The target is a hemerythrin-like domain-containing protein from Pseudomonadota.

Target sequence: MGLVWREQLSVGNNVIDSDHRYLIEIINRVEESMAAKDRRALAAALDDLAQYSQVHFDREEKIAAAVGYAQVPNLNESHRQLFEKLGQMRSEFDAVGAEWSLEAAEHFTRFLRNWLIDHVIKEDLLMKPVLQKYSPSFDPR

Starting binder sequence: QRPYTPEEALDVAFELMGGNIDNLVDMVAIIFEYKLGVEDVDWDKIKKAVRKAGKKNAAKTLLKNLEKSGVSQENLDRFARIIQSRKRSLQ

The predicted pose of the binder on its target:
């Protein structure tokens, strides 16, 4: 079964939460494409994941700065490391070639689920006390 | 550095969540469900119990309710290692 949004994942900001929900949808598409052995859909989903992750990380940093979160430089460094890890996973998967085993698919699925959940636990939940001082709809456009 | 006990880890998690009981229980729920694969825990019931016990007893009460819900000592120790690693990386 795919990764599922639960309210406990909320960091108290609608923009960030909406991004996390969409990242879950993309990760589930990657998993479905791997299971179906659909290389075109998989490549498209992985491209979407990388592109959306960058947009999401940029939005998170802008929101964090606007609410005065003290650890924005650490957040930026963590986002850079997460994006690097995603690129490493993509290269590892590309090296597997046209066919992949069930074990390889399970490995990459676990990686992507942990990648997102570690992002939330390690960075975004730590912002929640500060974010909760603002409206859930806060967006510093 | 010696390993955190589960109760020590819950105290640190409480501090990281700004001393907010609901945020503590939500963070704990995410770690146990998504990282540790623990299922069938009634987090709403736990949240109510911890609120009733108050901030002074939050970590102790949360630990008691996790044990009562069937969370294994192994998973409590894994949780403690996750929190200790996170705390260390903030320094």
């Amino acid at each position: 079964m795919g990764l599922v949004w639960r309210e406990q994942l909320s960091v108290g900001n609608n923009v960030i939460d909406s991004d996390h929900r969409y990242l879950i949808e993309i990760i589930n598409r990657v998993e479905e494409s791997m299971a179906a052995k659909d290389r075109r859909a998989l490549a498209a989903a992985l491209d979407d994941l990388a592109q959306y992750s960058q947009v999401h990380f940029d939005r998170e940093e802008k929101i964090a700065a606007a609410v005065g979160y003290a650890q924005v430089p650490n957040l930026n460094e963590s986002h850079r490391q997460l994006f690097e890890k995603l690129g490493q996973m993509r290269s590892e998967f590309d090296a597997v070639g046209a066919e992949w085993s069930l074990e390889a698919a399970e490995h990459f699925t676990r990686f992507l689920r942990n990648w997102l959940i570690d992002h939330v636990i390690k960075e975004d939940l730590l912002m929640k006390p500060v974010l909760q001082k603002y409206s859930p709809s806060f967006d510093p456009r | 550095q010696r390993p955190y006990t589960p109760e020590e880890a819950l105290d640190v998690a409480f501090e990281l969540m700004g001393g907010n009981i609901d945020n503590l229980v939500d963070m704990v729920a995410i770690i146990f469900e998504y990282k540790l694969g623990v299922e069938d825990v009634d987090w709403d019931k736990i949240k109510k119990a911890v609120r009733k016990a108050g901030k002074k007893n939050a970590a102790k009460t949360l630990l008691k309710n996790l044990e009562k819900s069937g969370v294994s000592q192994e998973n409590l120790d894994r949780f403690a290692r996750i929190i200790q690693s996170r705390k260390r990386s903030l320094q």

All structures and binding outcomes described here are computational predictions, not measurements.

What happens when the binder's second helix takes the substitution N23→R?

The design is far less likely to bind, by the model, than the starting one. N23 lies against the target's K128 and hydrogen-bonds to its Q132, whereas with arginine the model cannot place the binder reliably. A long, positive side chain may be unwelcome beside a lysine. The starting sequence remains the working design.

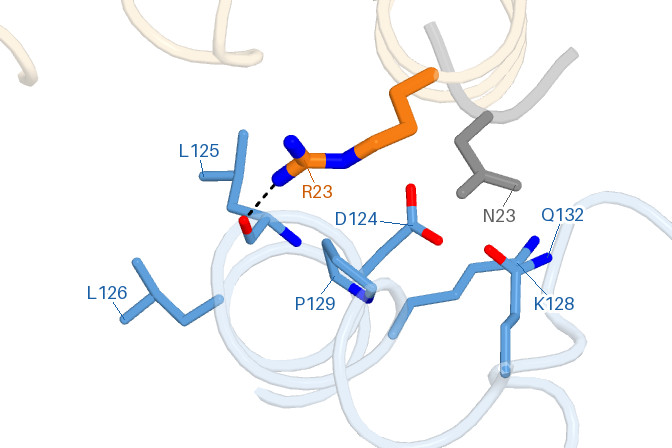
N23→R near the target's K128, P129 and Q132, with the old side chain gray, the new one orange and target residues blue. Dashes in these pictures mark polar contacts in a single prediction; some don't hold up in repeat predictions, and the text doesn't count them.

How does N23→K fare at the same position?

It scores far below the working design and is dropped. Again, asparagine's contacts with the target's K128 and Q132 give way to an uncertain placement. Lysine shares arginine's charge and much of its length, so the cause may be the same.

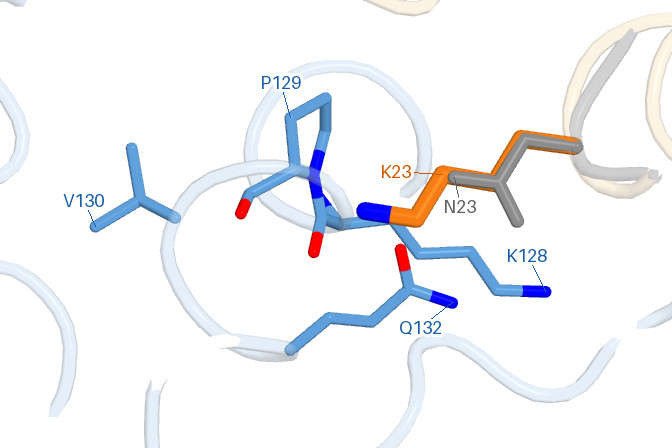
N23→K, laid onto the earlier design's pose, near the target's K128, P129 and Q132.

What do M27→R and Y34→W do together in the second helix?

They make a much poorer predicted binder, and neither is kept. M27 rests on the target's L125; arginine touches both L125 and D124 but brings a charge to a hydrophobic spot. Y34 fits among the target's L3, R6 and I117 and hydrogen-bonds to the backbone of V4. Tryptophan reaches L3, L9 and I117 but, lacking the hydroxyl, gives up that bond. The binder's L16 and M17 also leave the target's L126. Either substitution could be responsible.

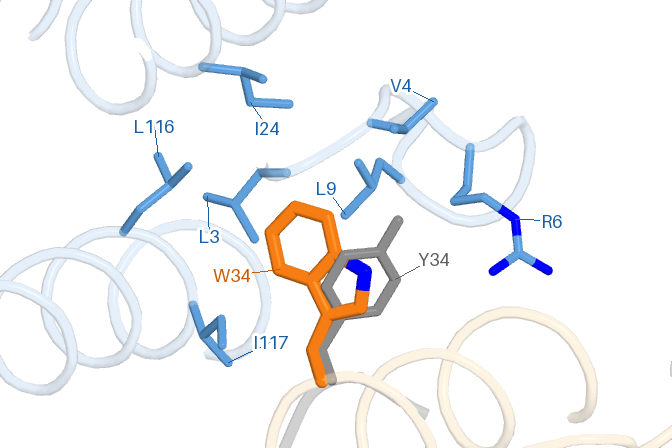
Y34→W among the target's L3, V4, R6, L9 and I117.

What is the effect of N23→D?

The calculation disfavors it, so asparagine stays. Aspartate keeps the hydrogen bond to the target's Q132 and adds a salt bridge to K128. However, the binder's D26 loses its own bridge to that lysine, and M17 shifts from the target's L126 to K128. The new ion pair may simply displace an existing one. Among the residues tried here, the short, neutral amide seems to fit best.

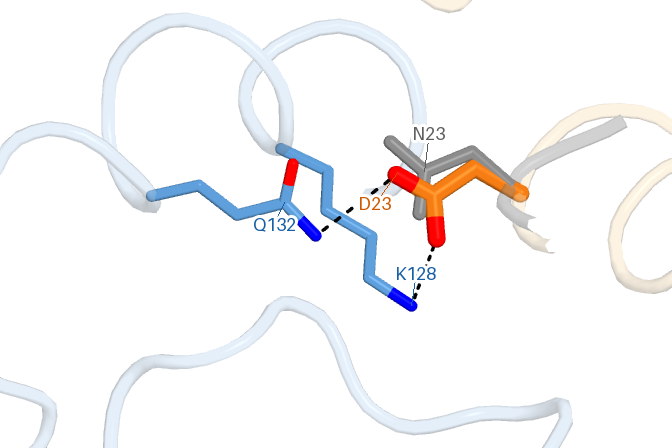
N23→D beside the target's K128 and Q132.

How does the binder respond to G18→D with K35→N?

This design scores below the working design and is set aside. In a binder loop, G18 only grazes the target's P129, while aspartate settles against it, as does neighboring M17. In the second helix, K35 lays its hydrocarbon stem along the target's I117 and I121 and forms a salt bridge with D118. The shorter, uncharged asparagine hardly reaches D118 or I121. That loss is a plausible cause, though replacing a flexible loop glycine could also matter.

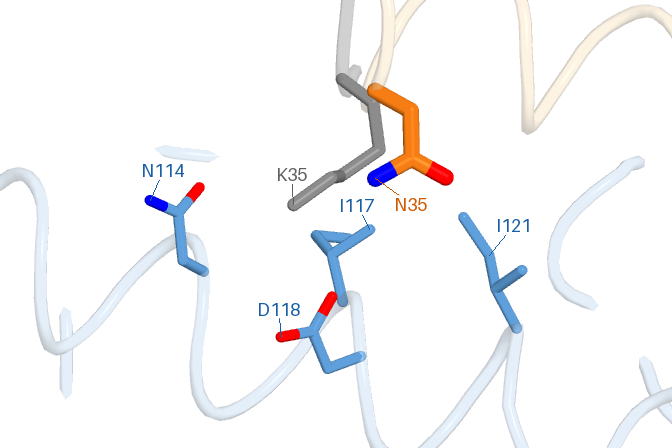
K35→N facing the target's N114, I117, D118 and I121.

Does E67→L, in the binder's fourth helix, make a difference?

It is predicted to be tolerated, with no real gain, and is not adopted. Neither glutamate nor leucine makes lasting contact with the target, which probably explains why trading a charge for a hydrophobic group matters so little.

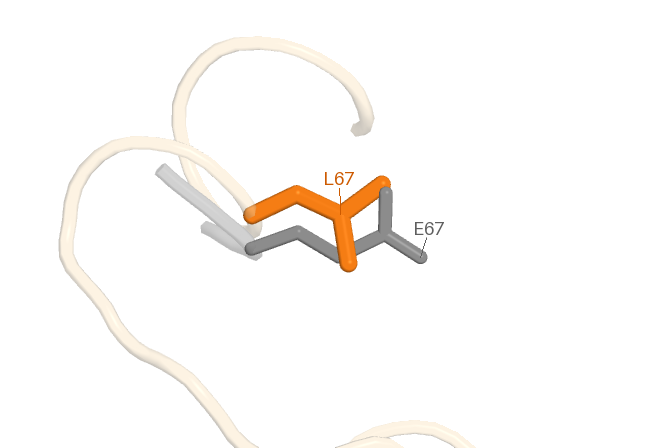
E67→L, with no target residue close enough to be drawn.

What comes of R86→W in the fifth helix?

The design scores level with the working design, which keeps its arginine. R86 lies against the target's K122 and L126 and hydrogen-bonds to the K122 backbone. Tryptophan loses that bond and rests on I121 and K122 instead. Its broad nonpolar surface may make up for what is lost.

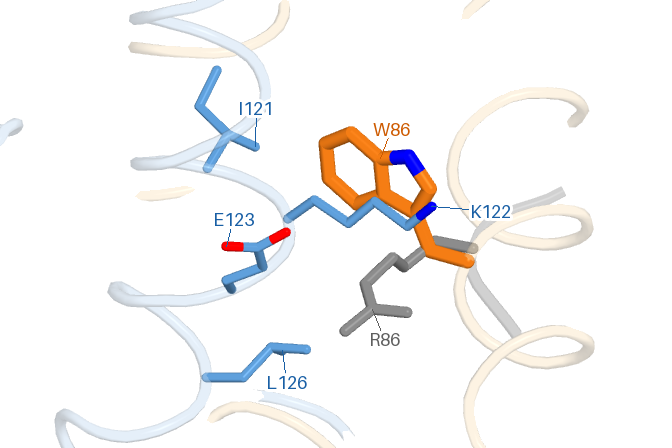
R86→W near the target's I121, K122, E123 and L126.

How does D26→T affect the second helix's fit?

It is predicted to be very damaging and is discarded. Both side chains touch the target's Q8, but only aspartate forms a salt bridge with K128. Farther away, the binder's L16 loses the target's L126, and Y34 loses R6. Threonine branches close to the backbone and is a weak helix former, so a wider disturbance may be involved, beyond the missing charge.

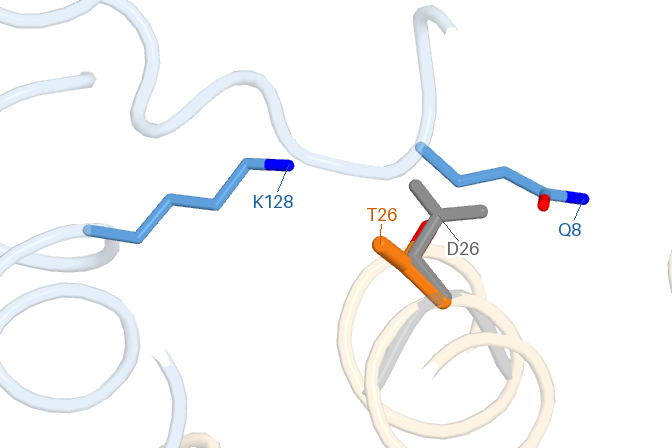
D26→T with the target's Q8 and K128.

What follows from pairing Y34→A with L90→Y?

The pair is less likely to bind, by the model, and is left behind. Alanine retains only the target's I117, giving up the tyrosine's contacts with L3 and R6 and its bond to the V4 backbone. In the fifth helix, L90 sits on the target's L126, whereas tyrosine merely brushes N74. The binder's K35 also slips off the target's I121. Both positions lose nonpolar contact, so their shares of the decline cannot be separated.

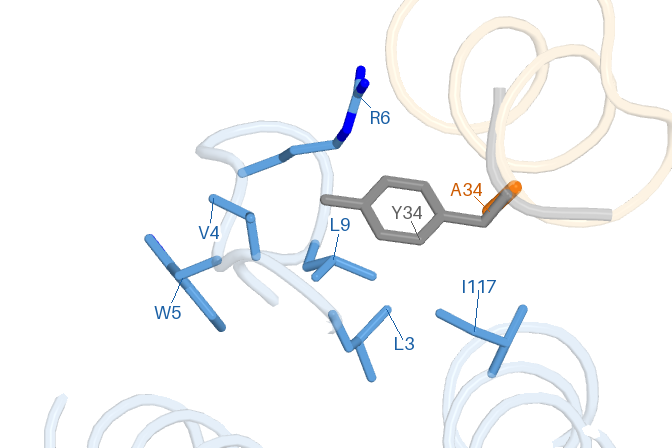
Y34→A near the target's L3, V4, R6, L9 and I117.

And A29→R, in the second helix?

The calculation is indifferent to it, and the working design stays as it is. Alanine scarcely meets the target's Q8. Arginine lies against Q8 but brings its positive charge near the target's R6, and the binder's D26 loses its bridge to K128. The added contact and these costs may roughly cancel.

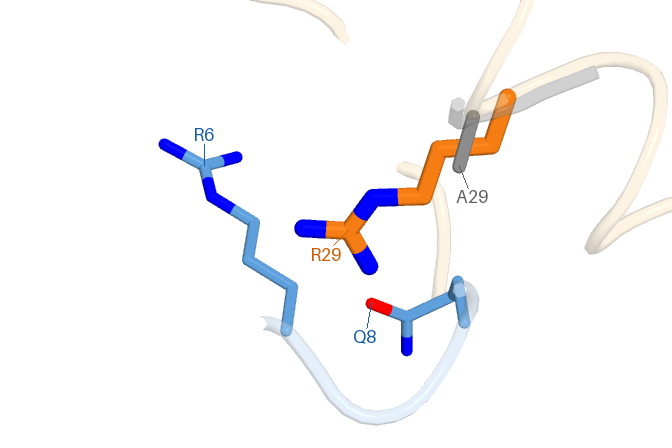
A29→R beside the target's R6 and Q8.

What does the model make of D11→E together with M27→F?

This is a better predicted binder, and it becomes the working design. Position 11, in the first helix, has no lasting target contact with either acid. At position 27, methionine touches the target's L125, while phenylalanine covers both L125 and L126. A flat hydrophobic ring suits these leucines and is the likelier source of the gain, although neither substitution is tested alone. The gain comes even though the binder's D26 loses its bridge to the target's K128.

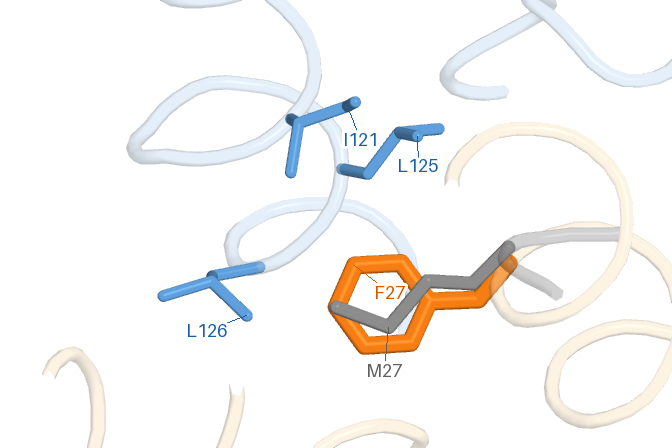
M27→F against the target's I121, L125 and L126.

What happens with I30→A, in the middle of the second helix?

The substitution is predicted to be advantageous and joins the working design. Isoleucine touches the target's Q8, L9, I121 and L125, and alanine keeps just Q8 and I121. Its binder neighbors gain, however: D26 recovers the salt bridge with K128, A29 meets Q8, and E33 hydrogen-bonds to Q8. A small side chain may let the whole helix settle more closely, and alanine also favors helical structure.

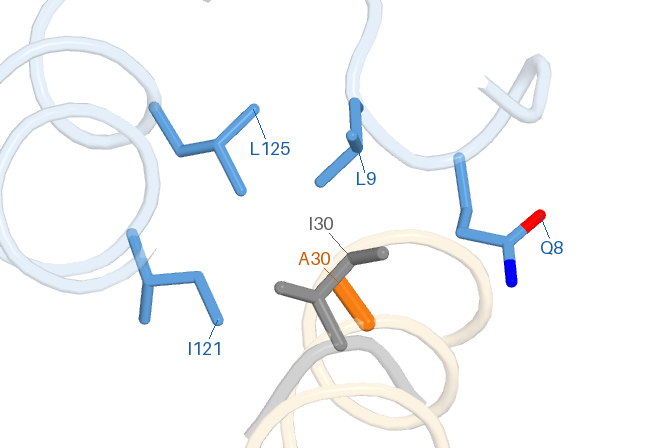
I30→A facing the target's Q8, L9, I121 and L125.

How does E33→G, one turn along that helix, compare?

It scores about the same as the working design and is not carried forward. Glutamate's hydrogen bond to the target's Q8 disappears, glycine makes no lasting contact, and the binder's D26 loses its bridge to K128. These polar links apparently add little here, perhaps because water competes for them.

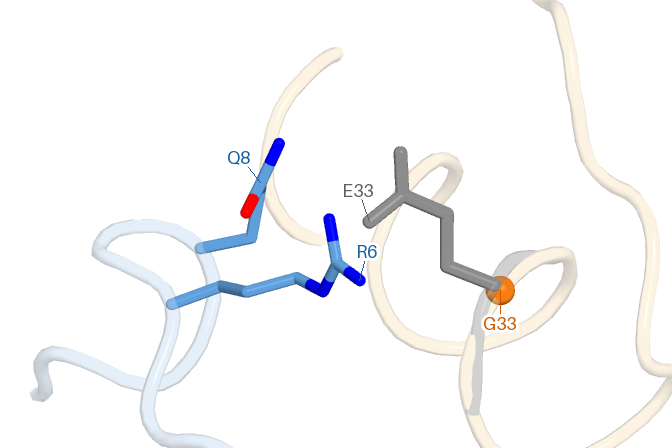
E33→G near the target's R6 and Q8.

What results from combining A29→N and K35→A?

The calculation strongly disfavors this design, and it is dropped. The binder adopts a different pose. Position 29 moves from the target's Q8 to I117. Position 35 gives up I117, I121 and the salt bridge with D118, and its backbone hydrogen-bonds to R6 instead. Both designs that replace K35 fare worse, suggesting that it helps hold the helix in register, but each also carries another substitution.

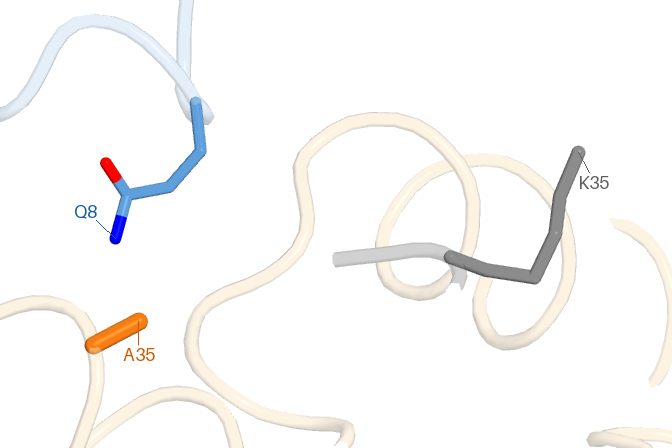
K35→A, with the old binder laid onto the new pose and the target's Q8 drawn.

Where does R86→I leave the binder?

It is more likely to bind, by the model, and this becomes the working design. Arginine here has a hydrogen bond to the target's K122 backbone and a salt bridge with E123. Isoleucine gives up both but stays against K122 and L126. A compact hydrophobic group may suit the leucine and the lysine's stem better than a flexible, charged one. Tryptophan, which brought no gain earlier, was also hydrophobic but missed L126.

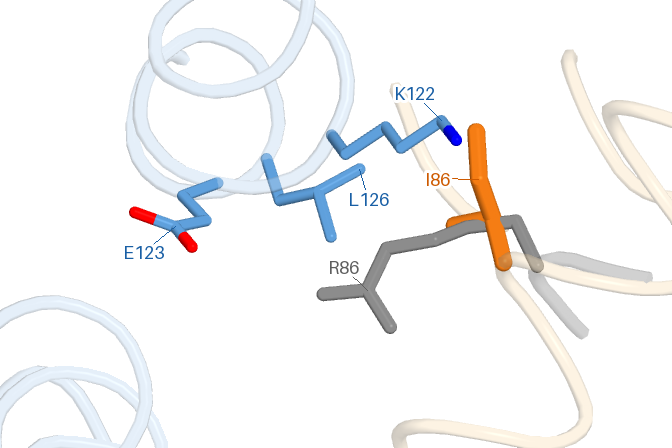
R86→I beside the target's K122, E123 and L126.

Does E33→Q alter the prediction?

It is predicted to be tolerated but no better, so glutamate stays. In the working design, E33 forms a salt bridge with the target's R6 and a hydrogen bond with Q8. Glutamine lies against R6 and hydrogen-bonds to it, while the binder's E39 takes over the salt bridge, possibly compensating. D26 loses its bridge to the target's K128 without evident cost.

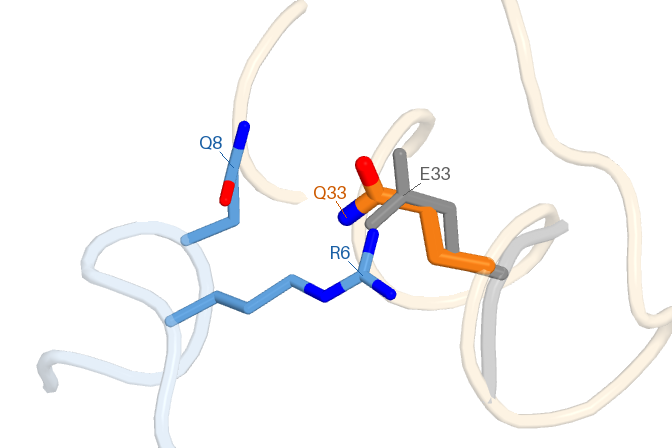
E33→Q with the target's R6 and Q8.

How do I31→K and I86→T perform together?

They score far below the working design and are not kept. I31, in the second helix, rests on the target's I121. Lysine keeps that contact and hydrogen-bonds to the I121 backbone, and the binder's Y34 also reaches I121. T86 holds on to the target's L126 but loses K122. Both substitutions put polar groups on a largely nonpolar surface, which may cost more than the new contacts return, though either could dominate.

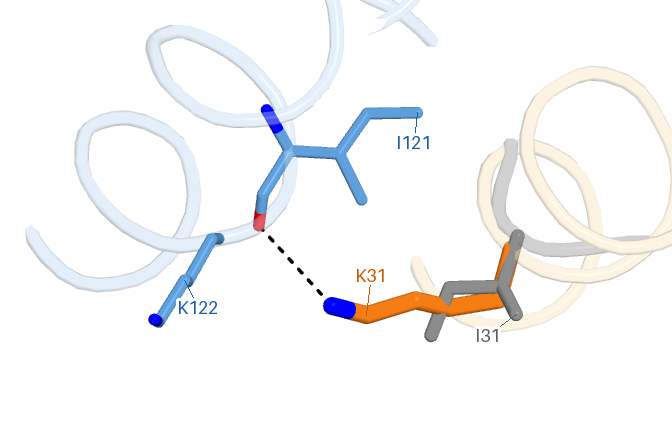
I31→K near the target's I121 and K122.

What about E33→Y?

It is neither a better nor a poorer predicted binder, and the working design is unchanged. Tyrosine lies against the target's R6, replacing glutamate's salt bridge there and its bond to Q8. The binder's K35 gains a hydrogen bond to the target's N114, while D26 loses its bridge to K128. With glycine, glutamine and tyrosine all accepted, position 33 appears permissive.

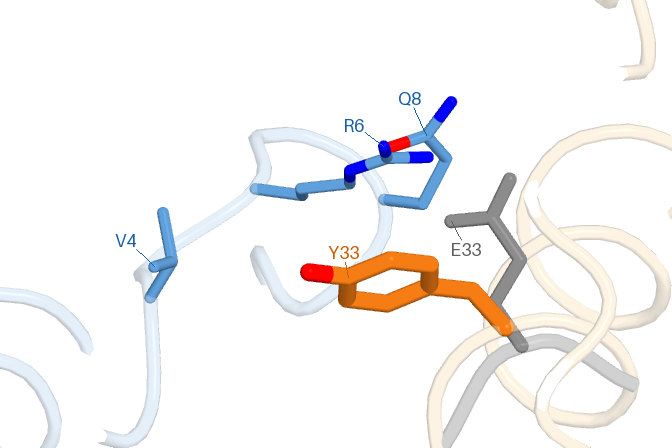
E33→Y near the target's V4, R6 and Q8.

What do A30→L and I31→V bring?

The pair is predicted to be damaging and is not adopted. Leucine adds the target's L9 to alanine's contacts with Q8 and I121, and valine touches I121 as isoleucine does. Around them, the binder's D26 loses its bridge to K128, F27 loses L126, and A29 loses Q8. Bulk at position 30 may prop the helix away from the target, consistent with the gain from I30→A, though valine may contribute too.

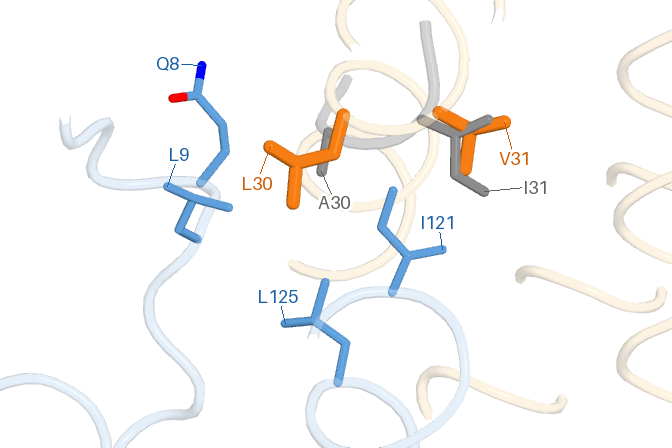
A30→L and I31→V facing the target's Q8, L9, I121 and L125.

The best design overall carries D11→E, M27→F, I30→A and R86→I. It is a far better predicted binder than the starting design, and its interface is modelled with confidence.

Final binder sequence: QRPYTPEEALEVAFELMGGNIDNLVDFVAAIFEYKLGVEDVDWDKIKKAVRKAGKKNAAKTLLKNLEKSGVSQENLDRFARIIQSIKRSLQ

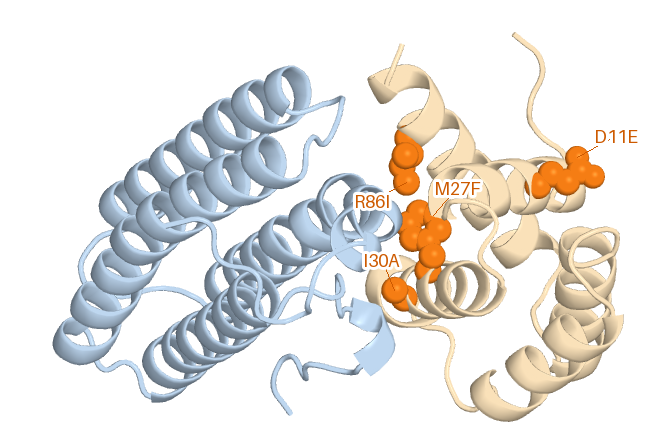
The final complex, with the target pale blue, the binder pale orange and the side chains that differ from the start as orange spheres.

What does this target want from a binder?

The predictions favor a closely seated second helix with nonpolar cover for the target's I121, L125 and L126. The binder's F27 spans these residues, I31 rests on I121, and L16, M17, I86 and L90 gather around L126. Position 30 does best as a small alanine, and position 86 as a compact hydrophobic isoleucine.

Around that core, the predictions favor neutral N23 beside the target's K128 and Q132, and D26 beside Q8 and K128, although its salt bridge comes and goes. They also favor keeping Y34, which nestles among the target's L3, L9 and I117 and bonds to the V4 and R6 backbone, and K35, which pairs with D118. The evidence for F27, I31, Y34, K35 and L90 comes from paired substitutions and is less direct. Positions 33 and 67 accept the changes tried, and position 29 accepts arginine.

The calculations argue against charge at position 23, especially positive charge, and threonine at 26. They also suggest avoiding bulk at 30 and polar groups on the hydrophobic patch. An extra hydrogen bond or salt bridge does not by itself improve predicted binding; the fit of the whole helix seems to matter more.